Q: How does an antibody grip a surface where greasy and aromatic strand residues lie beside small polar side chains? The target is a DUF2642 domain-containing protein from Anaerobacillus.

Target sequence: MNPLKKLKENSTSVSLELKIPYRGLTSVYGTILDIDEEKHSLLFYTVDFHVVEHFNLKDIDHITAGNQILSFIFVKD

Starting antibody Fv: VH: QVKLVQSGAEVKKPGASVKVSCKASGYTFTDYIYAWVRQAPGQGLEWIGEIDPKNGETNYAQKFQGRATMTADTSTSTVYMELSSLRSEDTAVYYCARANKPIKKMGVWGQGTTVTVSS VL: DIQMTQSPSSLSASVGDRVTITCQASQDIRKFLNWYQQKPGKAPKLLIYYTYILQSGVPSRFSGSGSGTDYTFTISSLQPEDIATYYCQQSYDLPLTFGGGTKVEIK

Structure prediction before any mutation:
Amino acid sequence: MNPLKKLKENSTSVSLELKIPYRGLTSVYGTILDIDEEKHSLLFYTVDFHVVEHFNLKDIDHITAGNQILSFIFVKD
Amino acid sequence: QVKLVQSGAEVKKPGASVKVSCKASGYTFTDYIYAWVRQAPGQGLEWIGEIDPKNGETNYAQKFQGRATMTADTSTSTVYMELSSLRSEDTAVYYCARANKPIKKMGVWGQGTTVTVSS
Amino acid sequence: DIQMTQSPSSLSASVGDRVTITCQASQDIRKFLNWYQQKPGKAPKLLIYYTYILQSGVPSRFSGSGSGTDYTFTISSLQPEDIATYYCQQSYDLPLTFGGGTKVEIK
Repeated sequence: MNPLKKLKENSTSVSLELKIPYRGLTSVYGTILDIDEEKHSLLFYTVDFHVVEHFNLKDIDHITAGNQILSFIFVKD
Repeated sequence: QVKLVQSGAEVKKPGASVKVSCKASGYTFTDYIYAWVRQAPGQGLEWIGEIDPKNGETNYAQKFQGRATMTADTSTSTVYMELSSLRSEDTAVYYCARANKPIKKMGVWGQGTTVTVSS
Repeated sequence: DIQMTQSPSSLSASVGDRVTITCQASQDIRKFLNWYQQKPGKAPKLLIYYTYILQSGVPSRFSGSGSGTDYTFTISSLQPEDIATYYCQQSYDLPLTFGGGTKVEIK
């Protein structure tokens, strides 16, 4: 199963570690609401800003979920 | 299997208290918030409040503040809701539901517990 | 508290009909709105969250749209198993509040 799909289904809180800052932050904490496979993007709820935002997968360096890091493998493809 | 199982039906007199239990299984209990929602006969859904078992934090609708008490026991994966000073208008089916932070979608529900308050 | 006004309170439609239910919030809820289905004697079932995202396992004939204060739930082709009461619920601010419900029947 796609790791992103599991994070969405379980509403796992994660940090998006960004290649380009979002509102001054390179690490954005929240949950994945939906995955757009055609546009290769996430619909993501941001805790710090209480807003929902789209993040392109190409702009994410890796995702941290608790003690685990989800990196490169799904961002590079 | 992800599920919530509630305690059985209760019949109470006005002025009494009731405590309903809701046991979670099939997932990590502390990753979610637990809400209590009631439904009076022929009526809609009414949110009573919620508890985060990770830190014990509770939020109650103002209508229930002071009468409702929610607790969680992480060792048994069980949440409880106690409602005191019961009145006839508290007659309802009481549901527990697993809610996601932060969207507060309630994707998993208990079977409901009927509480009847009559003199 | 955020008031949710749901309409209609009931409706009858034929199998295959398009069914539309609306919810209006007393203030902007920024798409933090969920839809539930409840069959008699059963707990509610989550269908849609964040206005338009289908919960896993929910048939694609169910959809939602809206923004601000005005939200719409649609069943594109009503099926016999869709007889139920439907509720909207805002998740923008506490206390969480539900619409009054819409009872859907087959004519």

A: It has to cover the nonpolar surface while replacing the hydrogen bonds that buried polar groups once made with water. All structures and binding effects here come from computation, not experiment. Numbering is sequential along each chain.

Q: The first trial makes heavy-chain Y to N at position 32 and light-chain Y to S at position 49. What do these tyrosines do?

A: They hydrogen-bond to the backbone of target N10 and L33 respectively, and the second also rests against L33. Predicted binding is weaker, so the starting design remains the parent. No reliable pose emerges; the shorter replacements may not reach the backbone.

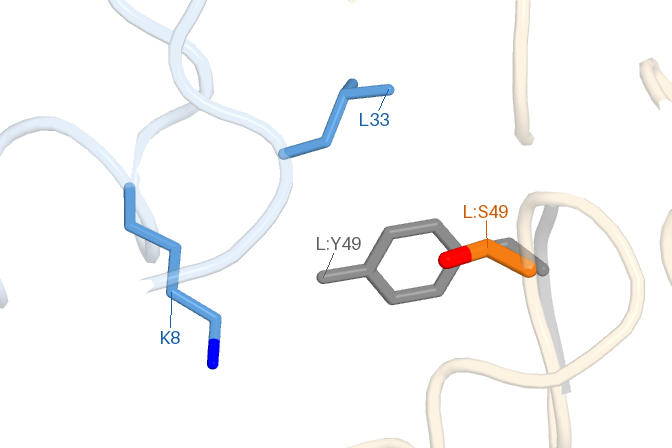
Light-chain Y to S at position 49, with the old side chain gray, the new one orange, and target K8 and L33 blue. Here and below, any dashes link polar atoms that lie close in one sampled model; only those that persist from model to model count as bonds in the text.

Q: What about heavy-chain K to A at position 54 and N to P at position 100?

A: The lysine has no lasting contact, while the asparagine touches and hydrogen-bonds to target S11. The modelled interface improves, and both mutations carry forward. Alanine stays unengaged, and proline meets S11 without the bond. Its ring may stiffen CDR-H3 usefully, though either mutation could be responsible.

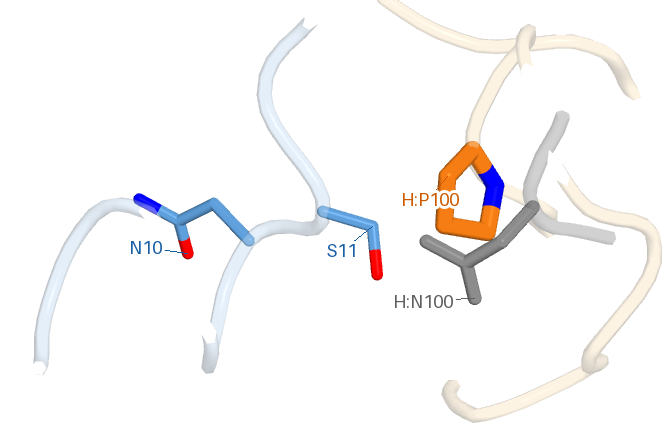
Heavy-chain N to P at position 100, beside target N10 and S11.

Q: And heavy-chain P to R at position 100 with light-chain Y to R at position 50?

A: The proline meets target S11, and the tyrosine covers L33, L43 and V52. Predicted binding is much weaker. No dependable pose forms, plausibly because a charge suits that greasy patch poorly.

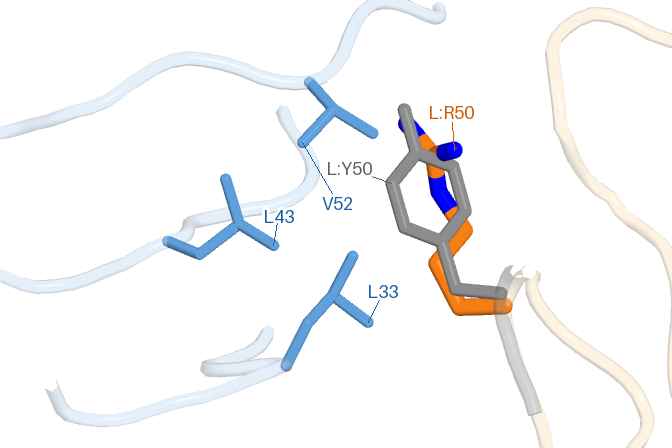
Light-chain Y to R at position 50, overlaid on the parent's pose near target L33, L43 and V52.

Q: What comes of light-chain R to K at position 30 and Y to D at position 92?

A: The arginine grazes target H50 and V51, and the tyrosine leans on H50. This variant is predicted to bind more tightly and becomes the parent. Lysine only brushes H50, but aspartate hydrogen-bonds to it through both backbone and side chain. Those bonds probably outweigh packing lost elsewhere at target L33 and D34.

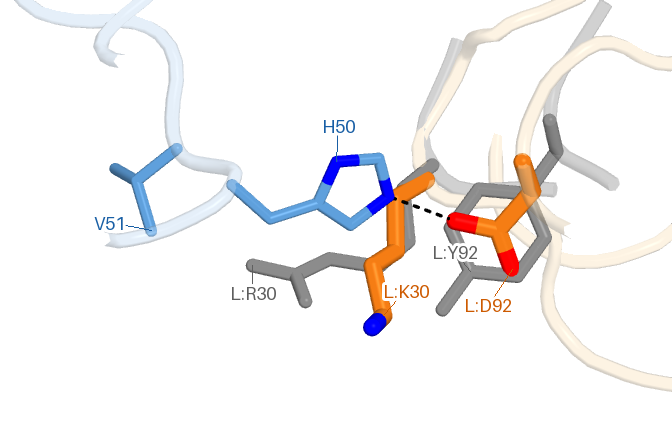
Light-chain Y to D at position 92 and R to K at position 30, near target H50 and V51.

Q: Next is light-chain Y to F at position 50 with I to R at position 53.

A: Both original residues lie against target L33, and the tyrosine also reaches L43 and V52. The modelled interface deteriorates sharply. With no trustworthy pose, the missing hydroxyl and the added charge both remain suspects.

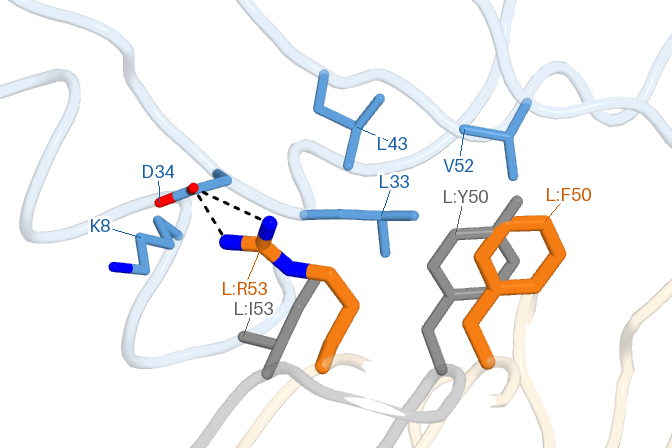
Light-chain Y to F at position 50 and I to R at position 53, near target L33, D34 and L43.

Q: How about heavy-chain P to V at position 100 and light-chain Y to K at position 52?

A: The proline contacts target S11, and the tyrosine skims L43. The modelled interaction gets weaker. Valine keeps S11, lysine finds no stable partner, and neighbouring contacts shift. Losing proline's rigidity may contribute.

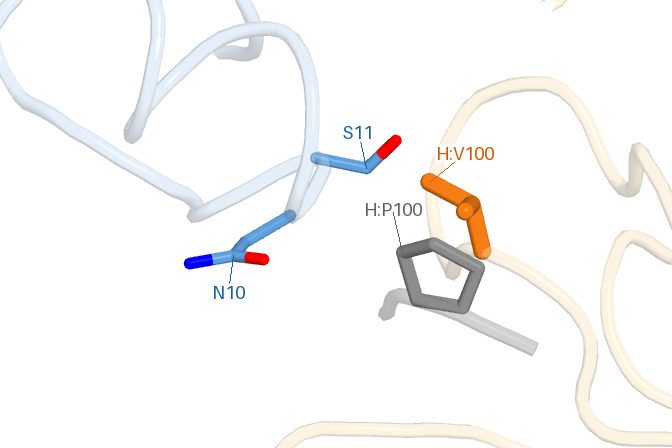
Heavy-chain P to V at position 100, beside target N10 and S11.

Q: Suppose heavy-chain Y to R at position 32 accompanies light-chain F to L at position 32?

A: The tyrosine now only grazes target N10, whereas the phenylalanine spans Y45, H50 and V52. Predicted binding is weaker. Arginine bonds to the N10 backbone, but leucine retains only Y45, suggesting that this patch needs a broad ring.

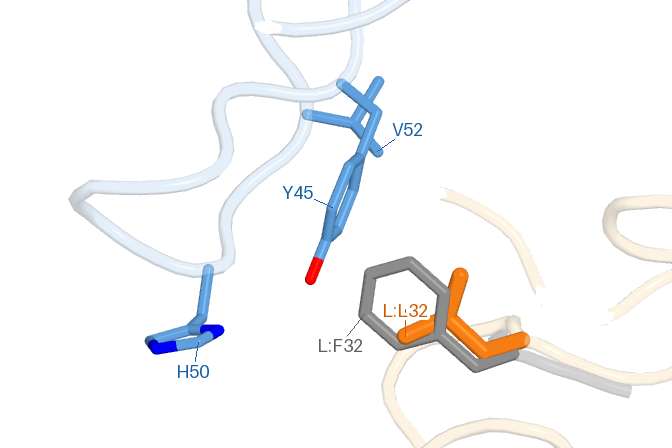
Light-chain F to L at position 32, with target Y45, H50 and V52.

Q: What of heavy-chain I to M at position 103 and light-chain S to A at position 91?

A: The isoleucine sits against target T31, and the serine brushes H50. Predicted binding is about the same, so the parent stays. Methionine reaches target L33 and Y45 instead, perhaps an even trade, while alanine still brushes H50.

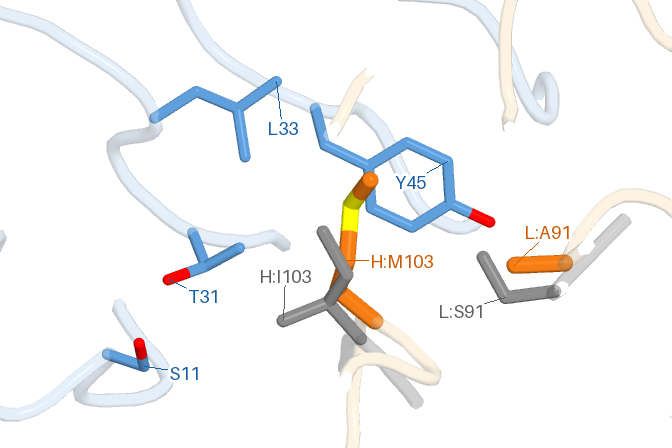
Heavy-chain I to M at position 103 and light-chain S to A at position 91, with target T31, L33 and Y45.

Q: And heavy-chain Y to S at position 32 with K to Q at position 105?

A: The tyrosine skims target N10, and the lysine hydrogen-bonds to S11. This variant is predicted to bind far more weakly. Glutamine preserves the bond, but serine has no lasting contact, and some packing on target S13, T31 and H50 disappears as other contacts form. The ring may help position nearby loops.

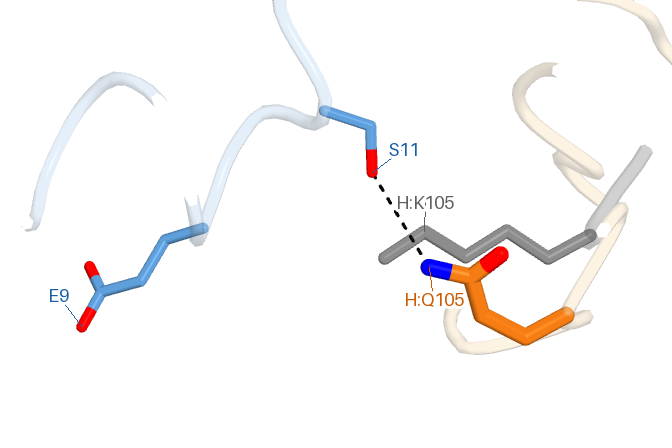
Heavy-chain K to Q at position 105, near target E9 and S11.

Q: What follows from heavy-chain Y to W at position 32 and light-chain F to T at position 32?

A: The tyrosine hardly reaches target N10, while the phenylalanine covers Y45, H50 and V52. The modelled interaction gets much weaker. No convincing pose results; threonine is probably too small to cover that patch.

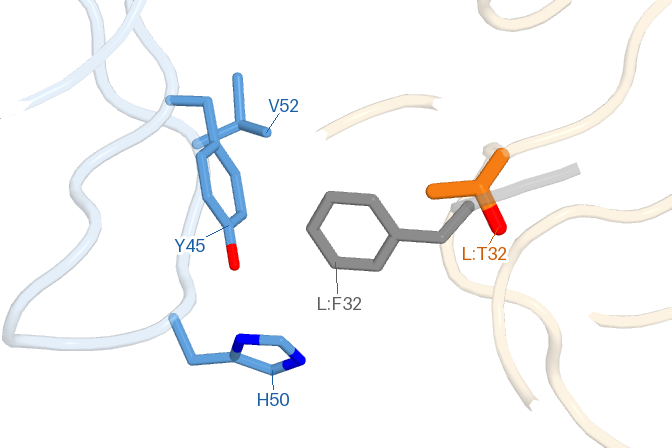
Light-chain F to T at position 32, with target Y45, H50 and V52.

Q: What if heavy-chain Y to W at position 32 comes with light-chain K to E at position 30?

A: The old residues just graze target N10 and H50 respectively. Predicted binding is essentially unchanged, and the parent stays. Tryptophan rests on N10, and glutamate is unengaged. This tolerance points to the light-chain threonine as the previous trial's likelier problem.

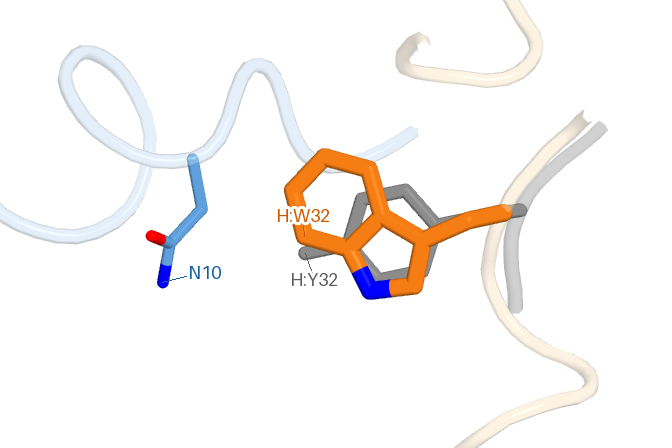
Heavy-chain Y to W at position 32, beside target N10.

Q: Now take heavy-chain P to L at position 102 and light-chain Y to S at position 50.

A: The proline touches target S13 and T31, and the tyrosine covers L33, L43 and V52. The modelled interface deteriorates greatly. Leucine spreads over target S13, Y29, G30, Y45 and V47, but serine scarcely reaches L33, and light-chain D92 loses its backbone bond to target H50. Wider contact elsewhere apparently cannot make up for these losses.

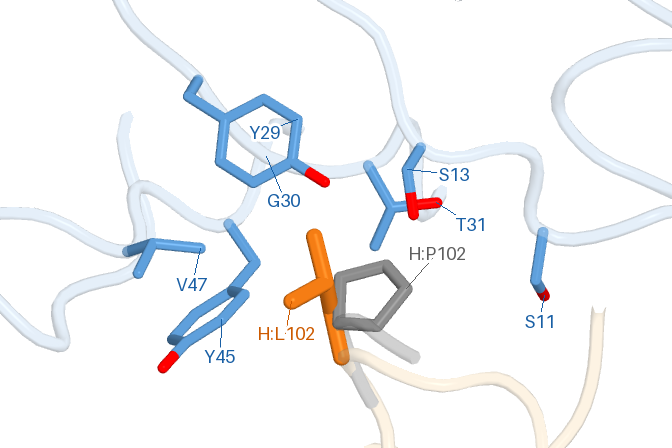
Heavy-chain P to L at position 102, among target S13, Y29, T31, Y45 and V47.

Q: How do light-chain Y to I at position 50 and I to K at position 53 fare?

A: Both original residues contact target L33, with the tyrosine extending to L43 and V52. Predicted binding is far weaker. The pose is uncertain, but losing a ring and adding a charge could both spoil nonpolar packing.

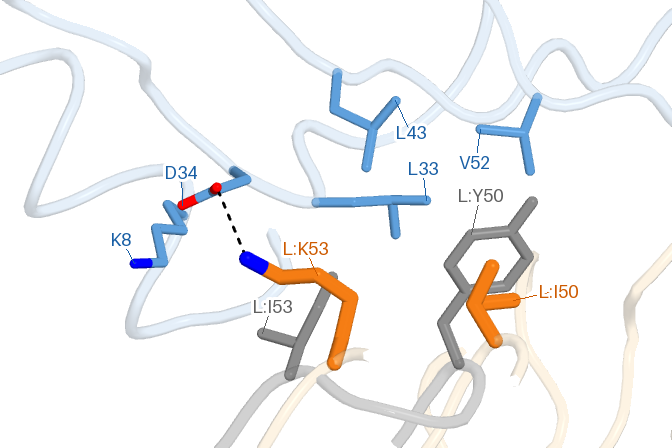
Light-chain Y to I at position 50 and I to K at position 53, near target L33, D34 and L43.

Q: And light-chain Y to I at position 50 with heavy-chain K to E at position 105?

A: The tyrosine covers that same patch, and the lysine bonds to target S11. The variant is predicted to bind much more weakly. There is no reliable pose, though the shared mutation suggests that greasiness alone cannot replace this tyrosine.

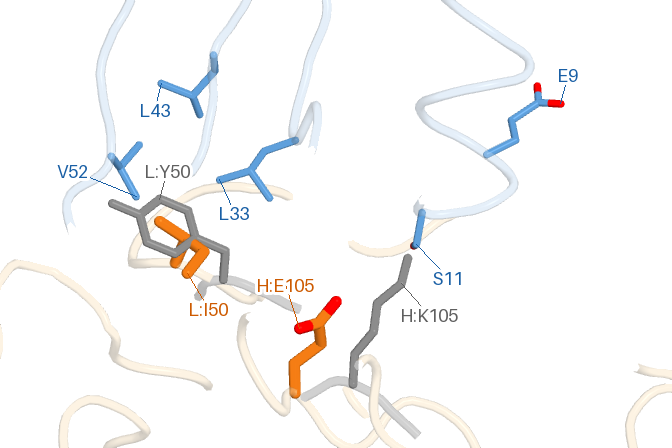
Light-chain Y to I at position 50 and heavy-chain K to E at position 105, with target S11, L33, L43 and V52.

Q: What about light-chain S to N at position 56 and D to T at position 92?

A: The serine brushes target E9, and the aspartate hydrogen-bonds to H50. The modelled interaction gets weaker. Asparagine settles against E9, but threonine disengages, and light-chain F32 also loses target H50. Releasing that histidine is the likely cost.

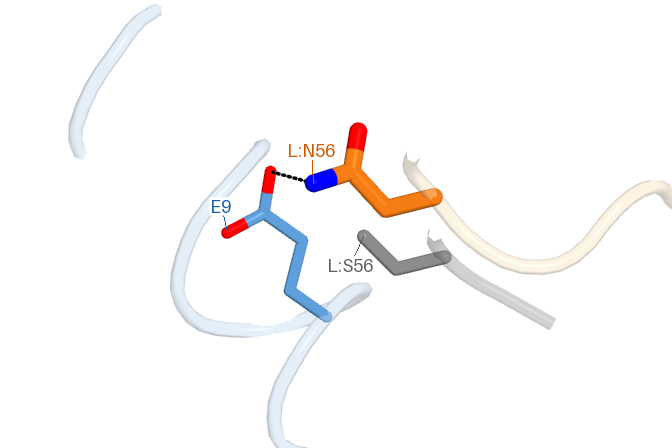
Light-chain S to N at position 56, beside target E9.

Q: What happens with heavy-chain K to I at position 104 and K to L at position 105?

A: The first lysine has no stable partner, and the second bonds to target S11. Predicted binding is much stronger, making this the parent. Isoleucine lies against target T31 and Y45, while leucine only grazes S11. Heavy-chain P102 and I103 give up target T31, and heavy-chain Y32 bonds to target T12 and the N10 backbone. New nonpolar packing and a resettled loop probably help, though the mutations' separate shares are unknown.

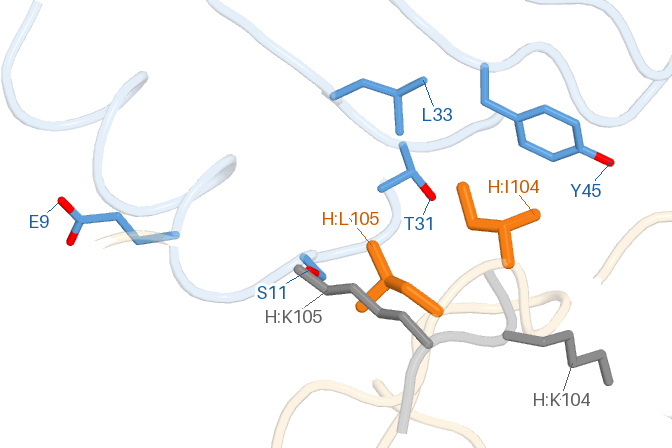
Heavy-chain K to I at position 104 and K to L at position 105, with target S11, T31 and Y45.

Q: And heavy-chain A to N at position 99 with P to I at position 100?

A: The alanine has no lasting contact, and the proline now touches target S11 and T31. The modelled interface deteriorates markedly. Asparagine stays unengaged and isoleucine keeps proline's contacts, but heavy-chain Y32 loses target T12, and heavy-chain I104 loses target T31. A change in loop shape could explain this.

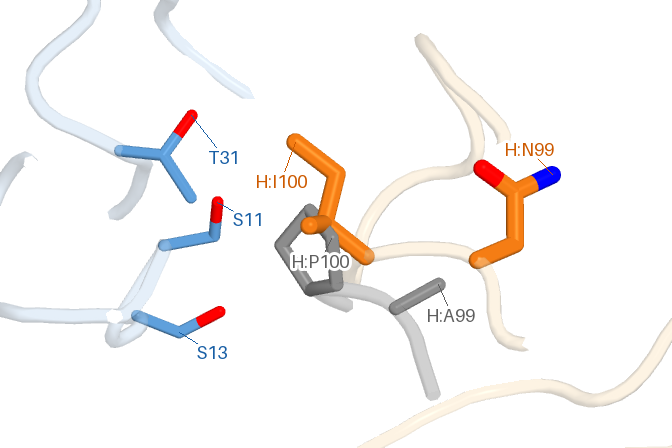
Heavy-chain A to N at position 99 and P to I at position 100, near target S11, S13 and T31.

Q: Which design comes out best overall?

A: The parent of that last trial, which has a confidently modelled interface and is predicted to bind far more tightly than the start. It carries heavy-chain A54, P100, I104 and L105, with light-chain K30 and D92.

Final sequence: VH: QVKLVQSGAEVKKPGASVKVSCKASGYTFTDYIYAWVRQAPGQGLEWIGEIDPANGETNYAQKFQGRATMTADTSTSTVYMELSSLRSEDTAVYYCARAPKPIILMGVWGQGTTVTVSS VL: DIQMTQSPSSLSASVGDRVTITCQASQDIKKFLNWYQQKPGKAPKLLIYYTYILQSGVPSRFSGSGSGTDYTFTISSLQPEDIATYYCQQSDDLPLTFGGGTKVEIK

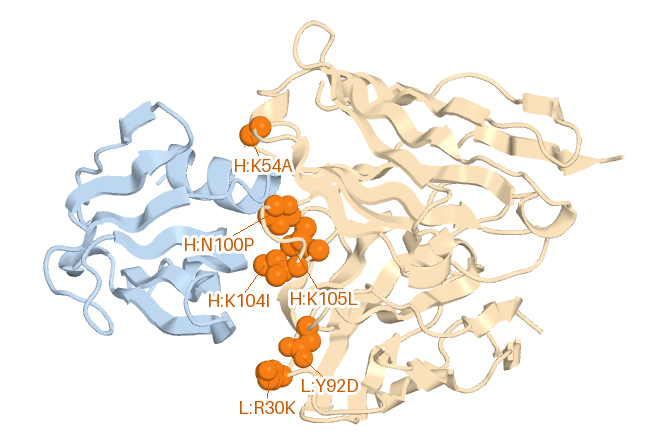
The final complex, with the target pale blue, the binder pale orange, and side chains that differ from the start as orange spheres.

Q: So what does this target want from a binder?

A: The predictions favor aromatic cover for its strands: light-chain Y50 on target L33 and V52, flanked by light-chain Y49 and I53, and light-chain F32 across target Y45, H50 and V52. In CDR-H3 they favor rigid heavy-chain P100 by target S11 and nonpolar heavy-chain I104 on target T31 and Y45. Hydrogen bonds complete the fit, from light-chain D92 to target H50 and from heavy-chain Y32 to target N10 and T12.

Because mutations come in pairs, each preference is an inference. Still, the predictions argue against shrinking the contacting aromatics, placing positive charge beside target L33, replacing heavy-chain P100, or giving up the bonds to target H50.